Designing a minibinder against flavin reductase

The target is flavin reductase from the Rhizobium/Agrobacterium group, possibly a single domain of it.

Target sequence: MFQPINATLFRKIMRSPISSVAIVATGAVGNRAGCTVTAVCSLSDSPPSLLVCLNRQTTARAAIVEAGSFTVNYLAEGQEEDADCLAGRSGFQGDEKFGEERWRNGPHELPCLEDALAVVVCDVENIMEFGSHTIICATIREAVTKENARPLLYGQGQYRKTLV

Starting binder: QEFLDFGASPRNLSPEQREALERLVELYEERFGDRPAKDLREARARLFDVYLEYFDLDEDDVLFGWFPFGDSFNPDDFFELDADGRLRLRQ

Modelled complex:
Amino acid sequence: MFQPINATLFRKIMRSPISSVAIVATGAVGNRAGCTVTAVCSLSDSPPSLLVCLNRQTTARAAIVEAGSFTVNYLAEGQEEDADCLAGRSGFQGDEKFGEERWRNGPHELPCLEDALAVVVCDVENIMEFGSHTIICATIREAVTKENARPLLYGQGQYRKTLV
Amino acid sequence: QEFLDFGASPRNLSPEQREALERLVELYEERFGDRPAKDLREARARLFDVYLEYFDLDEDDVLFGWFPFGDSFNPDDFFELDADGRLRLRQ
């Protein structure tokens, strides 16, 4: 039976599907910012582009808008600790979240996650505000993929594996 | 709660906001009071679980940015560790 929407029902609905997990990141060493996300969507292939939805109050959103460039790091199976860290679970703050074993300095001095499923280097093209979130449309400049990697998934309160 | 997500300031706490912060300290002490934190990073990691309980949230509400407690609300502005490693509100 259909029900009137509210925030509780909205969140319940949106966490029902299985989602791939990514981290958006920007900034040079010493000033890096980022956050774990699921709200990444392909946009156009002409030019190659994507969008990401970020809460307006995140430092990652503010940093990306100011820098005009960022990476999208699609996580591989086994990178749950990276996801938890950039979601705020580890207690590290700011640049501390970007450990040298896990993050390298990539194109344009942007943070790139080691062993990620894919890393996509983006230029911000358009920004739209709606409600609690900012939509960032970005063109893709460069990308790398990891051959034969499995994605990190999340749903229903836990990290999930793909079936063989 | 709106105040923790979108507007709490240590300089301008409403009575409701102060009460909420005090409740967070109480929940923290219920969960962790028998084990002092060794530094503020450990306390911040513990507060993640306290926020989930206080706001009746699932982990994915927080981990995926639907409820970004860690970025817009800096716990270091509101909490500190005393000499015994226990969490308390800053004065």
């Amino acid at each position: 039976m259909f029900q009137p929407i509210n925030a509780t029902l909205f969140r319940k609905i949106m966490r029902s599907p299985i989602s791939s997990v990514a981290i958006v990141a920007t900034g040079a060493v010493g000033n890096r910012a980022g956050c774990t996300v699921t709200a990444v969507c392909s946009l156009s292939d002409s030019p190659p582009s994507l969008l990401v939805c970020l809460n307006r109050q995140t430092t990652a959103r503010a940093a990306i808008v100011e820098a005009g460039s960022f990476t999208v790091n699609y996580l591989a199976e086994g990178q749950e600790e990276d996801a938890d860290c950039l979601a705020g679970r580890s207690g590290f703050q700011g640049d501390e979240k970007f450990g040298e074993e896990r993050w390298r300095n990539g194109p344009h001095e942007l943070p790139c996650l080691e062993d990620a499923l894919a890393v996509v280097v983006c230029d911000v093209e358009n920004i739209m505000e709606f409600g609690s979130h900012t939509i960032i449309c970005a063109t893709i400049r460069e990308a790398v993929t990891k051959e034969n990697a499995r994605p990190l998934l999340y749903g229903q309160g836990q990290y999930r594996k793909t079936l063989v | 709660q709106e105040f923790l997500d979108f507007g709490a300031s240590p300089r301008n706490l409403s009575p409701e906001q102060r009460e909420a912060l005090e409740r967070l300290v109480e929940l923290y002490e219920e969960r962790f009071g028998d084990r002092p934190a060794k530094d503020l990073r450990e306390a911040r990691a513990r507060l993640f679980d306290v926020y989930l309980e206080y706001f009746d949230l699932d982990e994915d509400d927080v981990l995926f940015g639907w409820f970004p407690f860690g970025d817009s609300f800096n716990p270091d502005d509101f909490f500190e560790l005393d000499a015994d490693g226990r969490l308390r509100l800053r004065q």

All structures and binding effects described here were computed, not measured in a laboratory.

1. The first step made two binder mutations, F6W and D60E. Loop residue Phe6 had touched the target's Gln57, and Asp60, in helix 3, its Arg15 and Tyr154. The pair came out behind the starting design in the prediction. Trp6 kept its partner, while the longer Glu60 added a salt bridge to Arg15 and a hydrogen bond to Tyr154, so the contacts did not explain the loss.

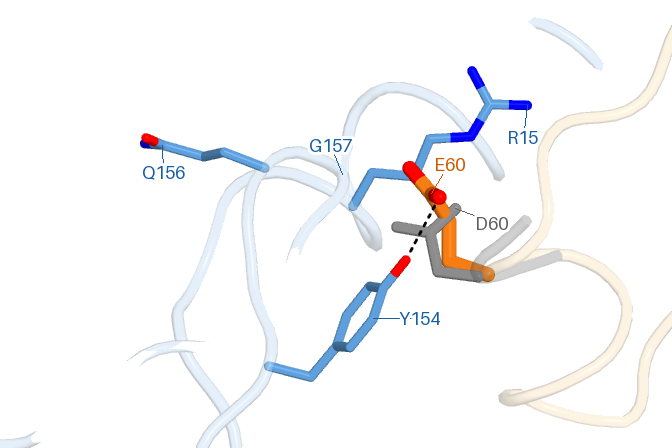
D60E beside target Arg15 and Tyr154, with the old side chain gray, the new one orange and target residues blue. Here and below, any dashes link polar atoms that lie close in one sampled model; the text counts only contacts that most of the models share.

2. W66L and S72G changed loop residues that had rested on the target, Trp66 against Arg11 and Met14, and Ser72 against Gln57. Predicted binding was reduced. Leu66 met target Phe10 instead, and Gly72 only grazed Gln57 and Thr58. Glycine's missing side chain and extra flexibility may have contributed.

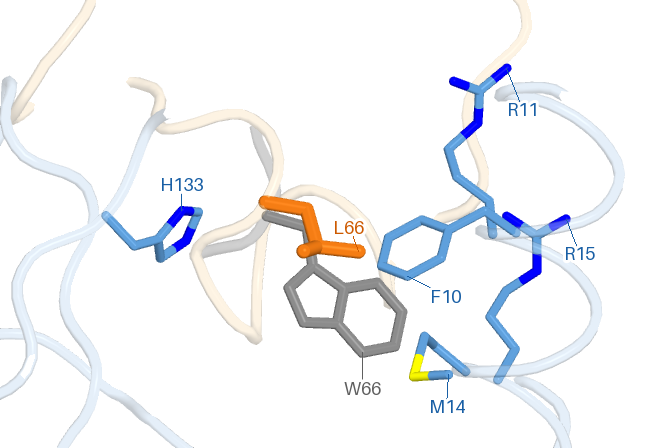
W66L near target Phe10, Arg11 and Met14.

3. Next, W66L was combined with D61Y and D71Y. In helix 3, Asp61 had touched target Arg11 and formed a salt bridge with Arg15; loop residue Asp71 had touched target Thr58 and hydrogen-bonded to Thr59. The trio was predicted to impair binding. The binder shifted, Tyr61 hydrogen-bonded to target Asp84, and Leu66 and Tyr71 made little contact. Losing the aspartates' polar interactions was a plausible cause.

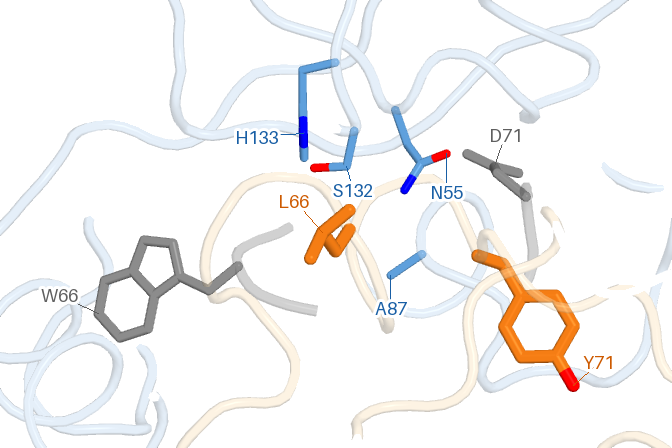
D71Y and W66L near target Asn55, Ala87 and His133, with the old binder overlaid on the new pose.

4. D60Q and F64N, both in helix 3, were tried with W66L. Asp60 had lain against target Arg15 and Tyr154, Phe64 against Thr38 and Tyr154, and Trp66 against Arg11 and Met14. Predicted binding was improved, and this became the working design. Gln60 hydrogen-bonded to the target backbone at Gln156 and Gly157, Asn64 bonded to Thr38 and the Met14 backbone, and Leu66 covered Phe10 and Arg11. Amides both donate and accept hydrogen bonds, which probably suited these polar groups, though no mutation could be credited alone.

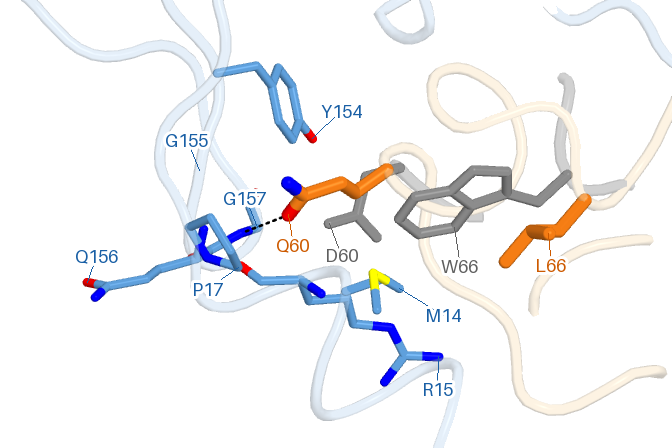
D60Q and W66L with target Met14, Arg15, Tyr154, Gln156 and Gly157.

5. E2L and G65Y altered two loop positions. Glu2 had no stable partner, while the Gly65 backbone had hydrogen-bonded to target Asn55 and His133. The variant came out behind the working design in the prediction. Leu2 stayed free, and Tyr65 reached target Phe10 and Met14, but the His133 bond disappeared and binder Leu66 left Phe10. The ring may simply have displaced its neighbor.

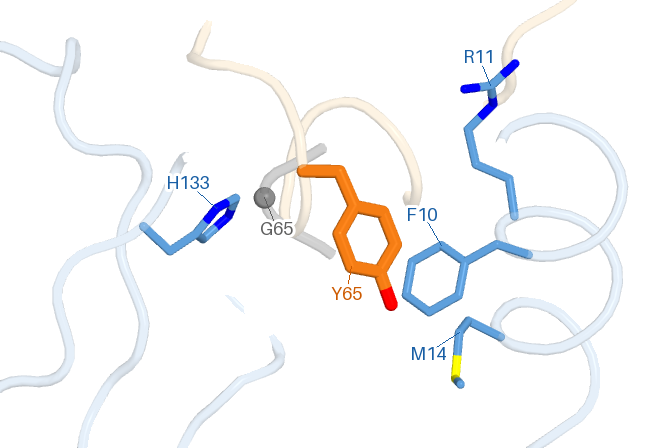
G65Y near target Phe10, Met14 and His133.

6. F48M replaced a helix 2 ring lying on target Gly88 and Arg89, and D61K reversed the charge paired with target Arg15. Together they were predicted to diminish binding sharply. Met48 kept the same partners, but Lys61 held no lasting contact and the binder moved. Lysine was probably repelled by the target's Arg11 and Arg15.

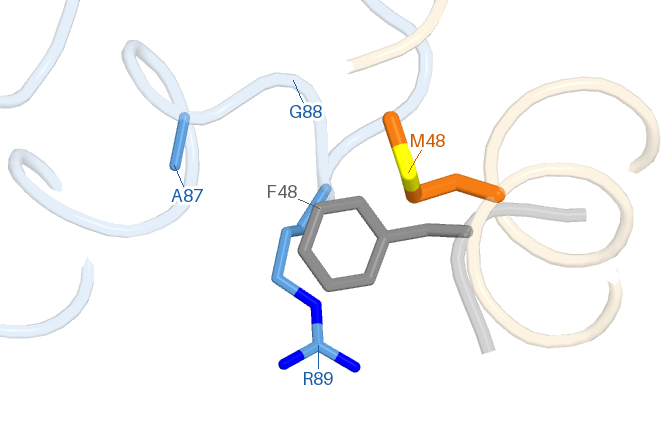
F48M beside target Ala87, Gly88 and Arg89.

7. D61G and L66R replaced the aspartate paired with target Arg15 and the leucine covering target Phe10 and Arg11. Predicted binding was greatly reduced, and the binder could not be placed reliably. No contacts could be read, but removing an acid and adding a base near two arginines was likely unfavorable.

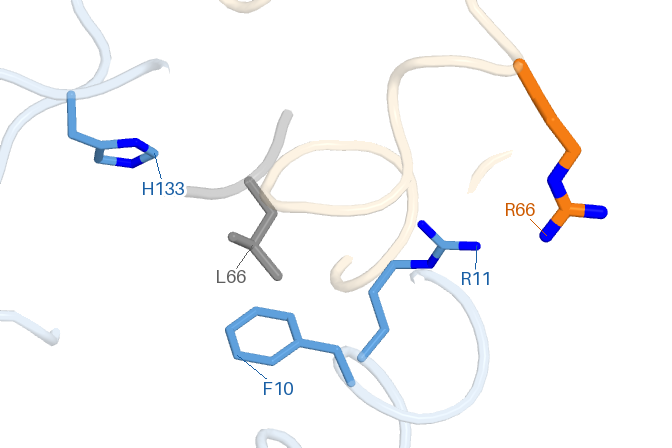
L66R near target Phe10, Arg11 and His133, with the variant overlaid on the earlier pose.

8. This step combined E2V, A45M and D56E. Glu2 had been free, Ala45 in helix 2 had sat on target Ser90, and loop residue Asp56 had brushed target Arg15. The combination was predicted to impair binding. Each replacement behaved much like its predecessor, leaving the cause unclear, although binder Gly65 lost its bond to target Asn55.

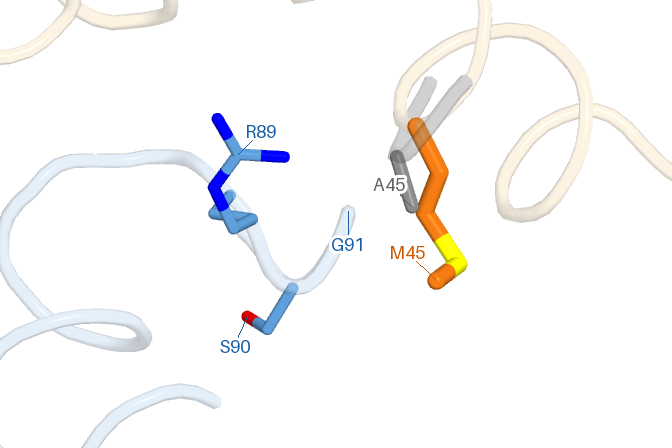
A45M beside target Arg89, Ser90 and Gly91.

9. A45W enlarged the residue on target Ser90, while E59N neutralized a helix 3 glutamate that had paired with target Arg89 but also lay near the like-charged Asp84. The variant came out far behind in the prediction. Trp45 touched Arg89 and Ser90, whereas Asn59 only skimmed its surroundings. The ring may have crowded the target loop, and asparagine offered little in place of the salt bridge.

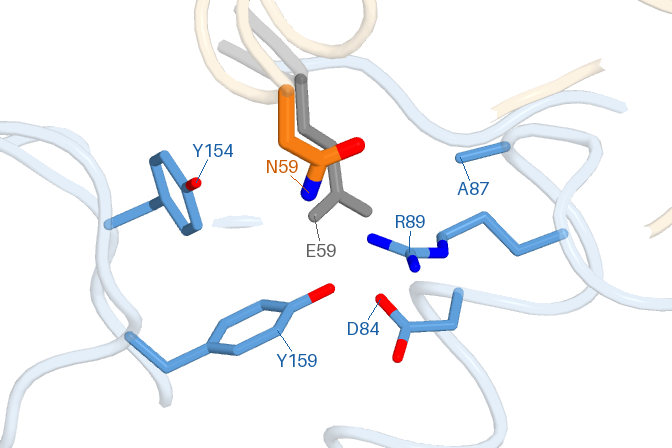
E59N among target Asp84, Arg89, Tyr154 and Tyr159.

10. A45V and D56L put branched hydrophobic side chains where alanine had met target Ser90 and aspartate had grazed target Arg15. Predicted binding was much reduced. Val45 still touched Ser90, and Leu56 made only glancing contact with target Arg11 and Arg15. The contacts explained little, though valine favors helices less than alanine does.

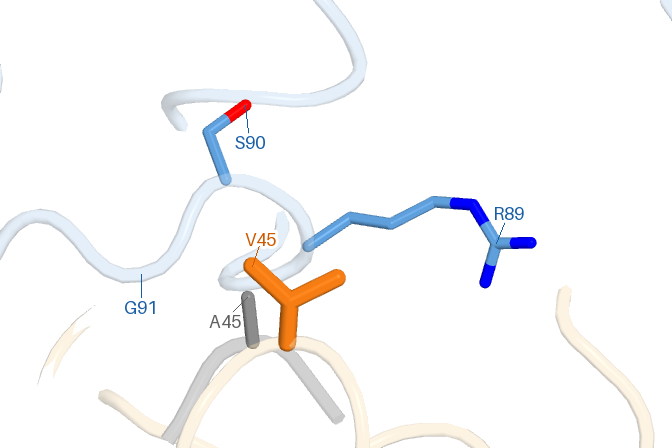
A45V beside target Arg89, Ser90 and Gly91.

11. R44H and F48M both changed helix 2. Arg44 had hydrogen-bonded to the target's Gly91 backbone and touched Gln93, while Phe48 had covered Gly88 and Arg89. The pair was predicted to impair binding severely. His44 hardly reached the target, Met48 kept only Arg89, and binder Arg41 and Asn74 lost their bonds to target Ser90 and Gln93. This loop seemed to need arginine's reach, a broad ring, or both.

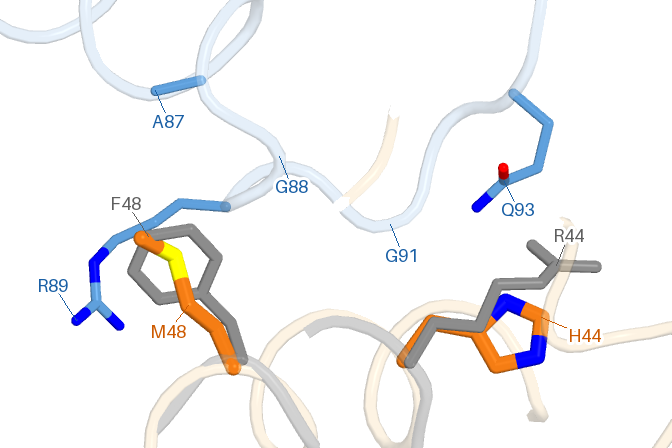
R44H and F48M with target Gly88, Arg89, Gly91 and Gln93.

12. A45G removed the methyl group on target Ser90, and D71N neutralized the aspartate that had touched target Thr58 and hydrogen-bonded to Thr59. In the prediction, this variant came out behind. Gly45 made only faint contact, and Asn71 kept Thr58 alone. Glycine may have loosened the helix, and asparagine is a weaker hydrogen-bond acceptor than aspartate.

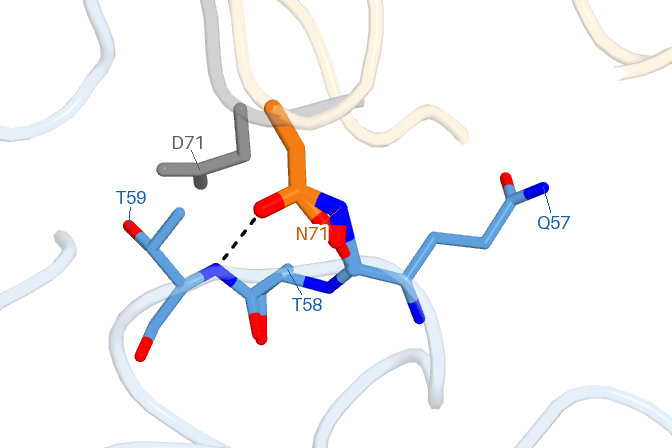
D71N near target Gln57, Thr58 and Thr59.

13. A45K, L57Q and F69N made three hydrophobic positions polar. Ala45 had touched target Ser90, and the loop residues Leu57 and Phe69 had touched target Arg11 and Gly88, respectively. These mutations were predicted to diminish binding greatly. No dependable binding arrangement emerged, so lost hydrophobic packing was only a possible explanation.

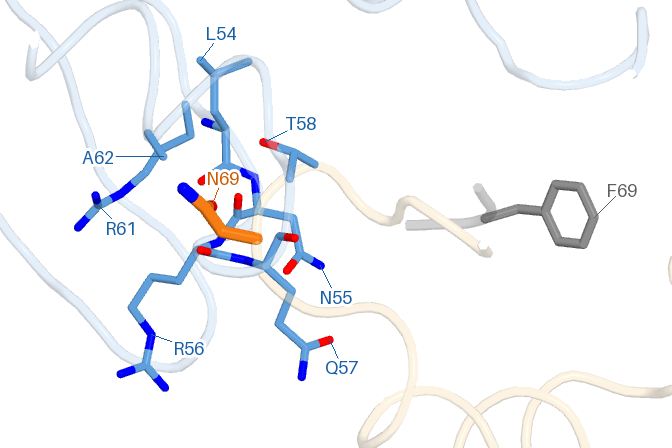
F69N near target Asn55, Gln57 and Thr58, with the variant overlaid on the earlier pose.

14. Q60I and L66E replaced the glutamine bonded to the target backbone at Gln156 and Gly157 and the leucine on target Phe10 and Arg11. Predicted binding was reduced. Ile60 still touched target Arg15 and Tyr154 but could not supply those bonds, and Glu66 scarcely touched Phe10. Polar and nonpolar character had apparently been exchanged in unsuitable places.

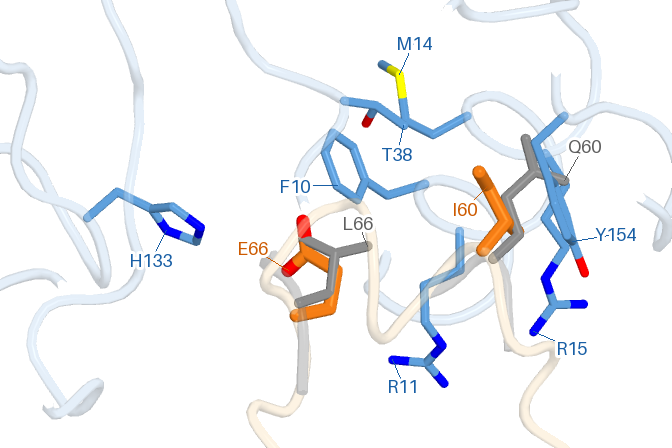
Q60I and L66E with target Phe10, Arg11, Arg15 and Tyr154.

15. E59L and L63A both lay in helix 3. Glu59 had paired with target Arg89 near Asp84, and Leu63 had touched target Thr36 and Tyr154 while bonding to Thr38 through its backbone. The pair was predicted to boost binding and became the working design. Leu59 settled on target Tyr154 and Tyr159, and Ala63 on Val37; binder Asp58 gained a hydrogen bond to Tyr154, while Gln60 lost its bond to target Gln156. Packing against the tyrosines, with relief from Asp84 repulsion, may have outweighed the lost salt bridge.

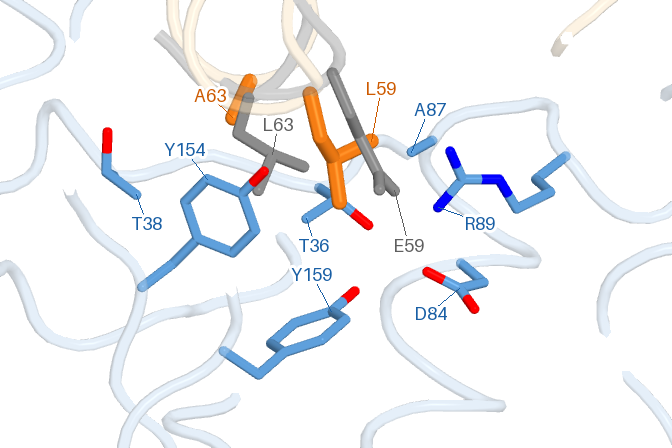
E59L and L63A with target Thr36, Asp84, Arg89, Tyr154 and Tyr159.

16. F3P changed a loop residue with no regular partner, and V62I lengthened a helix 3 side chain on target Ala87. This variant came out ahead in the prediction and was carried forward as the working design. Pro3 lay against target Arg11, and Ile62 stayed on Ala87. Proline may have stiffened the binder's N-terminus, or isoleucine may have filled the space better.

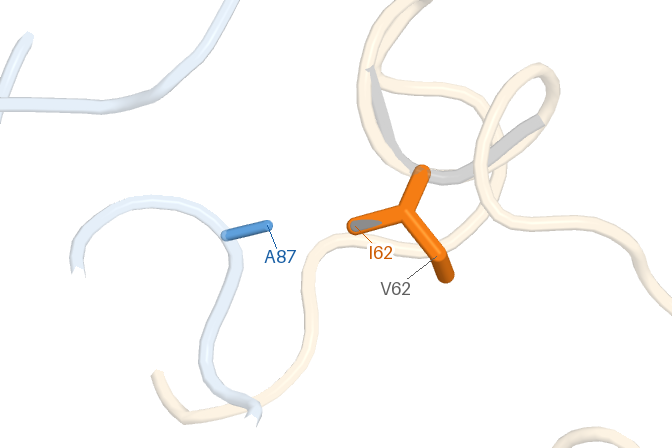
V62I beside target Ala87.

17. F48Y added a hydroxyl to the ring on target Gly88 and Arg89, and A63D placed a charge where alanine had touched target Val37. Predicted binding was strongly reduced. Tyr48 kept its partners and Asp63 hydrogen-bonded to target Thr38, but binder Gln60 lost its own Thr38 bond, and Glu2 and Pro3 left target Arg11. Partly burying a charge may have cost more than the new bonds returned.

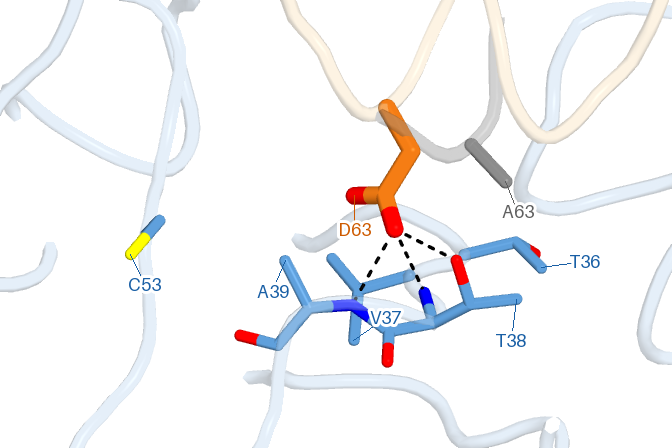
A63D beside target Thr36, Val37 and Thr38.

18. E2A was combined with A45V and I62M. Glu2 by now had a hydrogen bond to target Thr8 and a salt bridge with Arg11, while Ala45 sat on target Ser90 and Ile62 on Ala87. The trio came out far behind in the prediction. Ala2 made no lasting contact, Val45 touched Arg89 and Ser90, and Met62 only brushed Ala87. The lost polar interactions and looser packing probably both mattered.

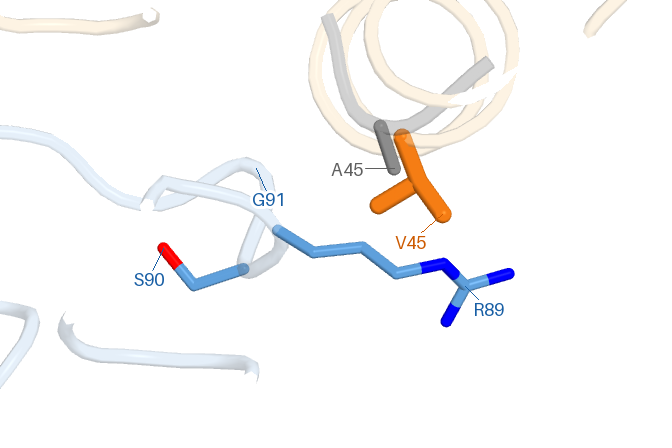
A45V near target Arg89, Ser90 and Gly91.

The best design came from step 16 and carried F3P, E59L, D60Q, V62I, L63A, F64N and W66L. Its predicted binding was greatly improved over the start, and its interface was modelled with confidence.

Final binder: QEPLDFGASPRNLSPEQREALERLVELYEERFGDRPAKDLREARARLFDVYLEYFDLDLQDIANGLFPFGDSFNPDDFFELDADGRLRLRQ

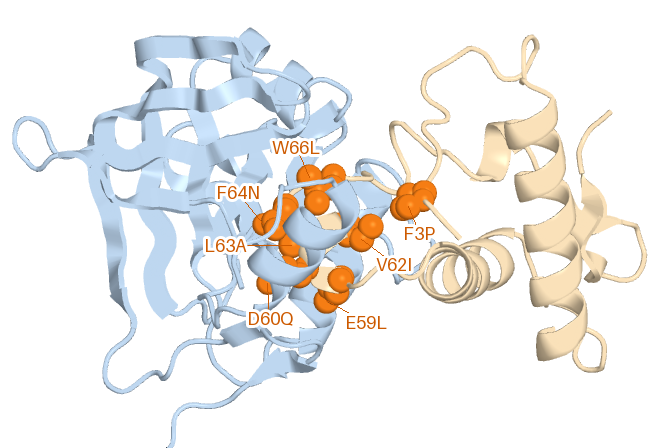
The final complex, with the target pale blue, the binder pale orange and changed side chains as orange spheres.

Because mutations were always tested in groups, preferences at single positions remained inferences. The predictions favored acidic binder residues at 2 and 61, facing target Arg11 and Arg15, and aspartate at 71, facing target Thr59. They favored amides at 60 and 64, bonded to target Thr38 in the final model, and glycine at 65. Hydrophobic packing came from Pro3 on target Arg11, Leu59 on the tyrosines 154 and 159, Ile62 on Ala87, Ala63 on Val37, and Leu66 on Phe10. Along the target's Gly88 to Gln93 loop, the best design retained binder Arg41, Arg44, Ala45, Phe48 and Asp49. The predictions argued against losing the acid at 61, placing charge at 63 or 66, shortening Arg44, replacing Phe48, or making Ala45 either larger or smaller.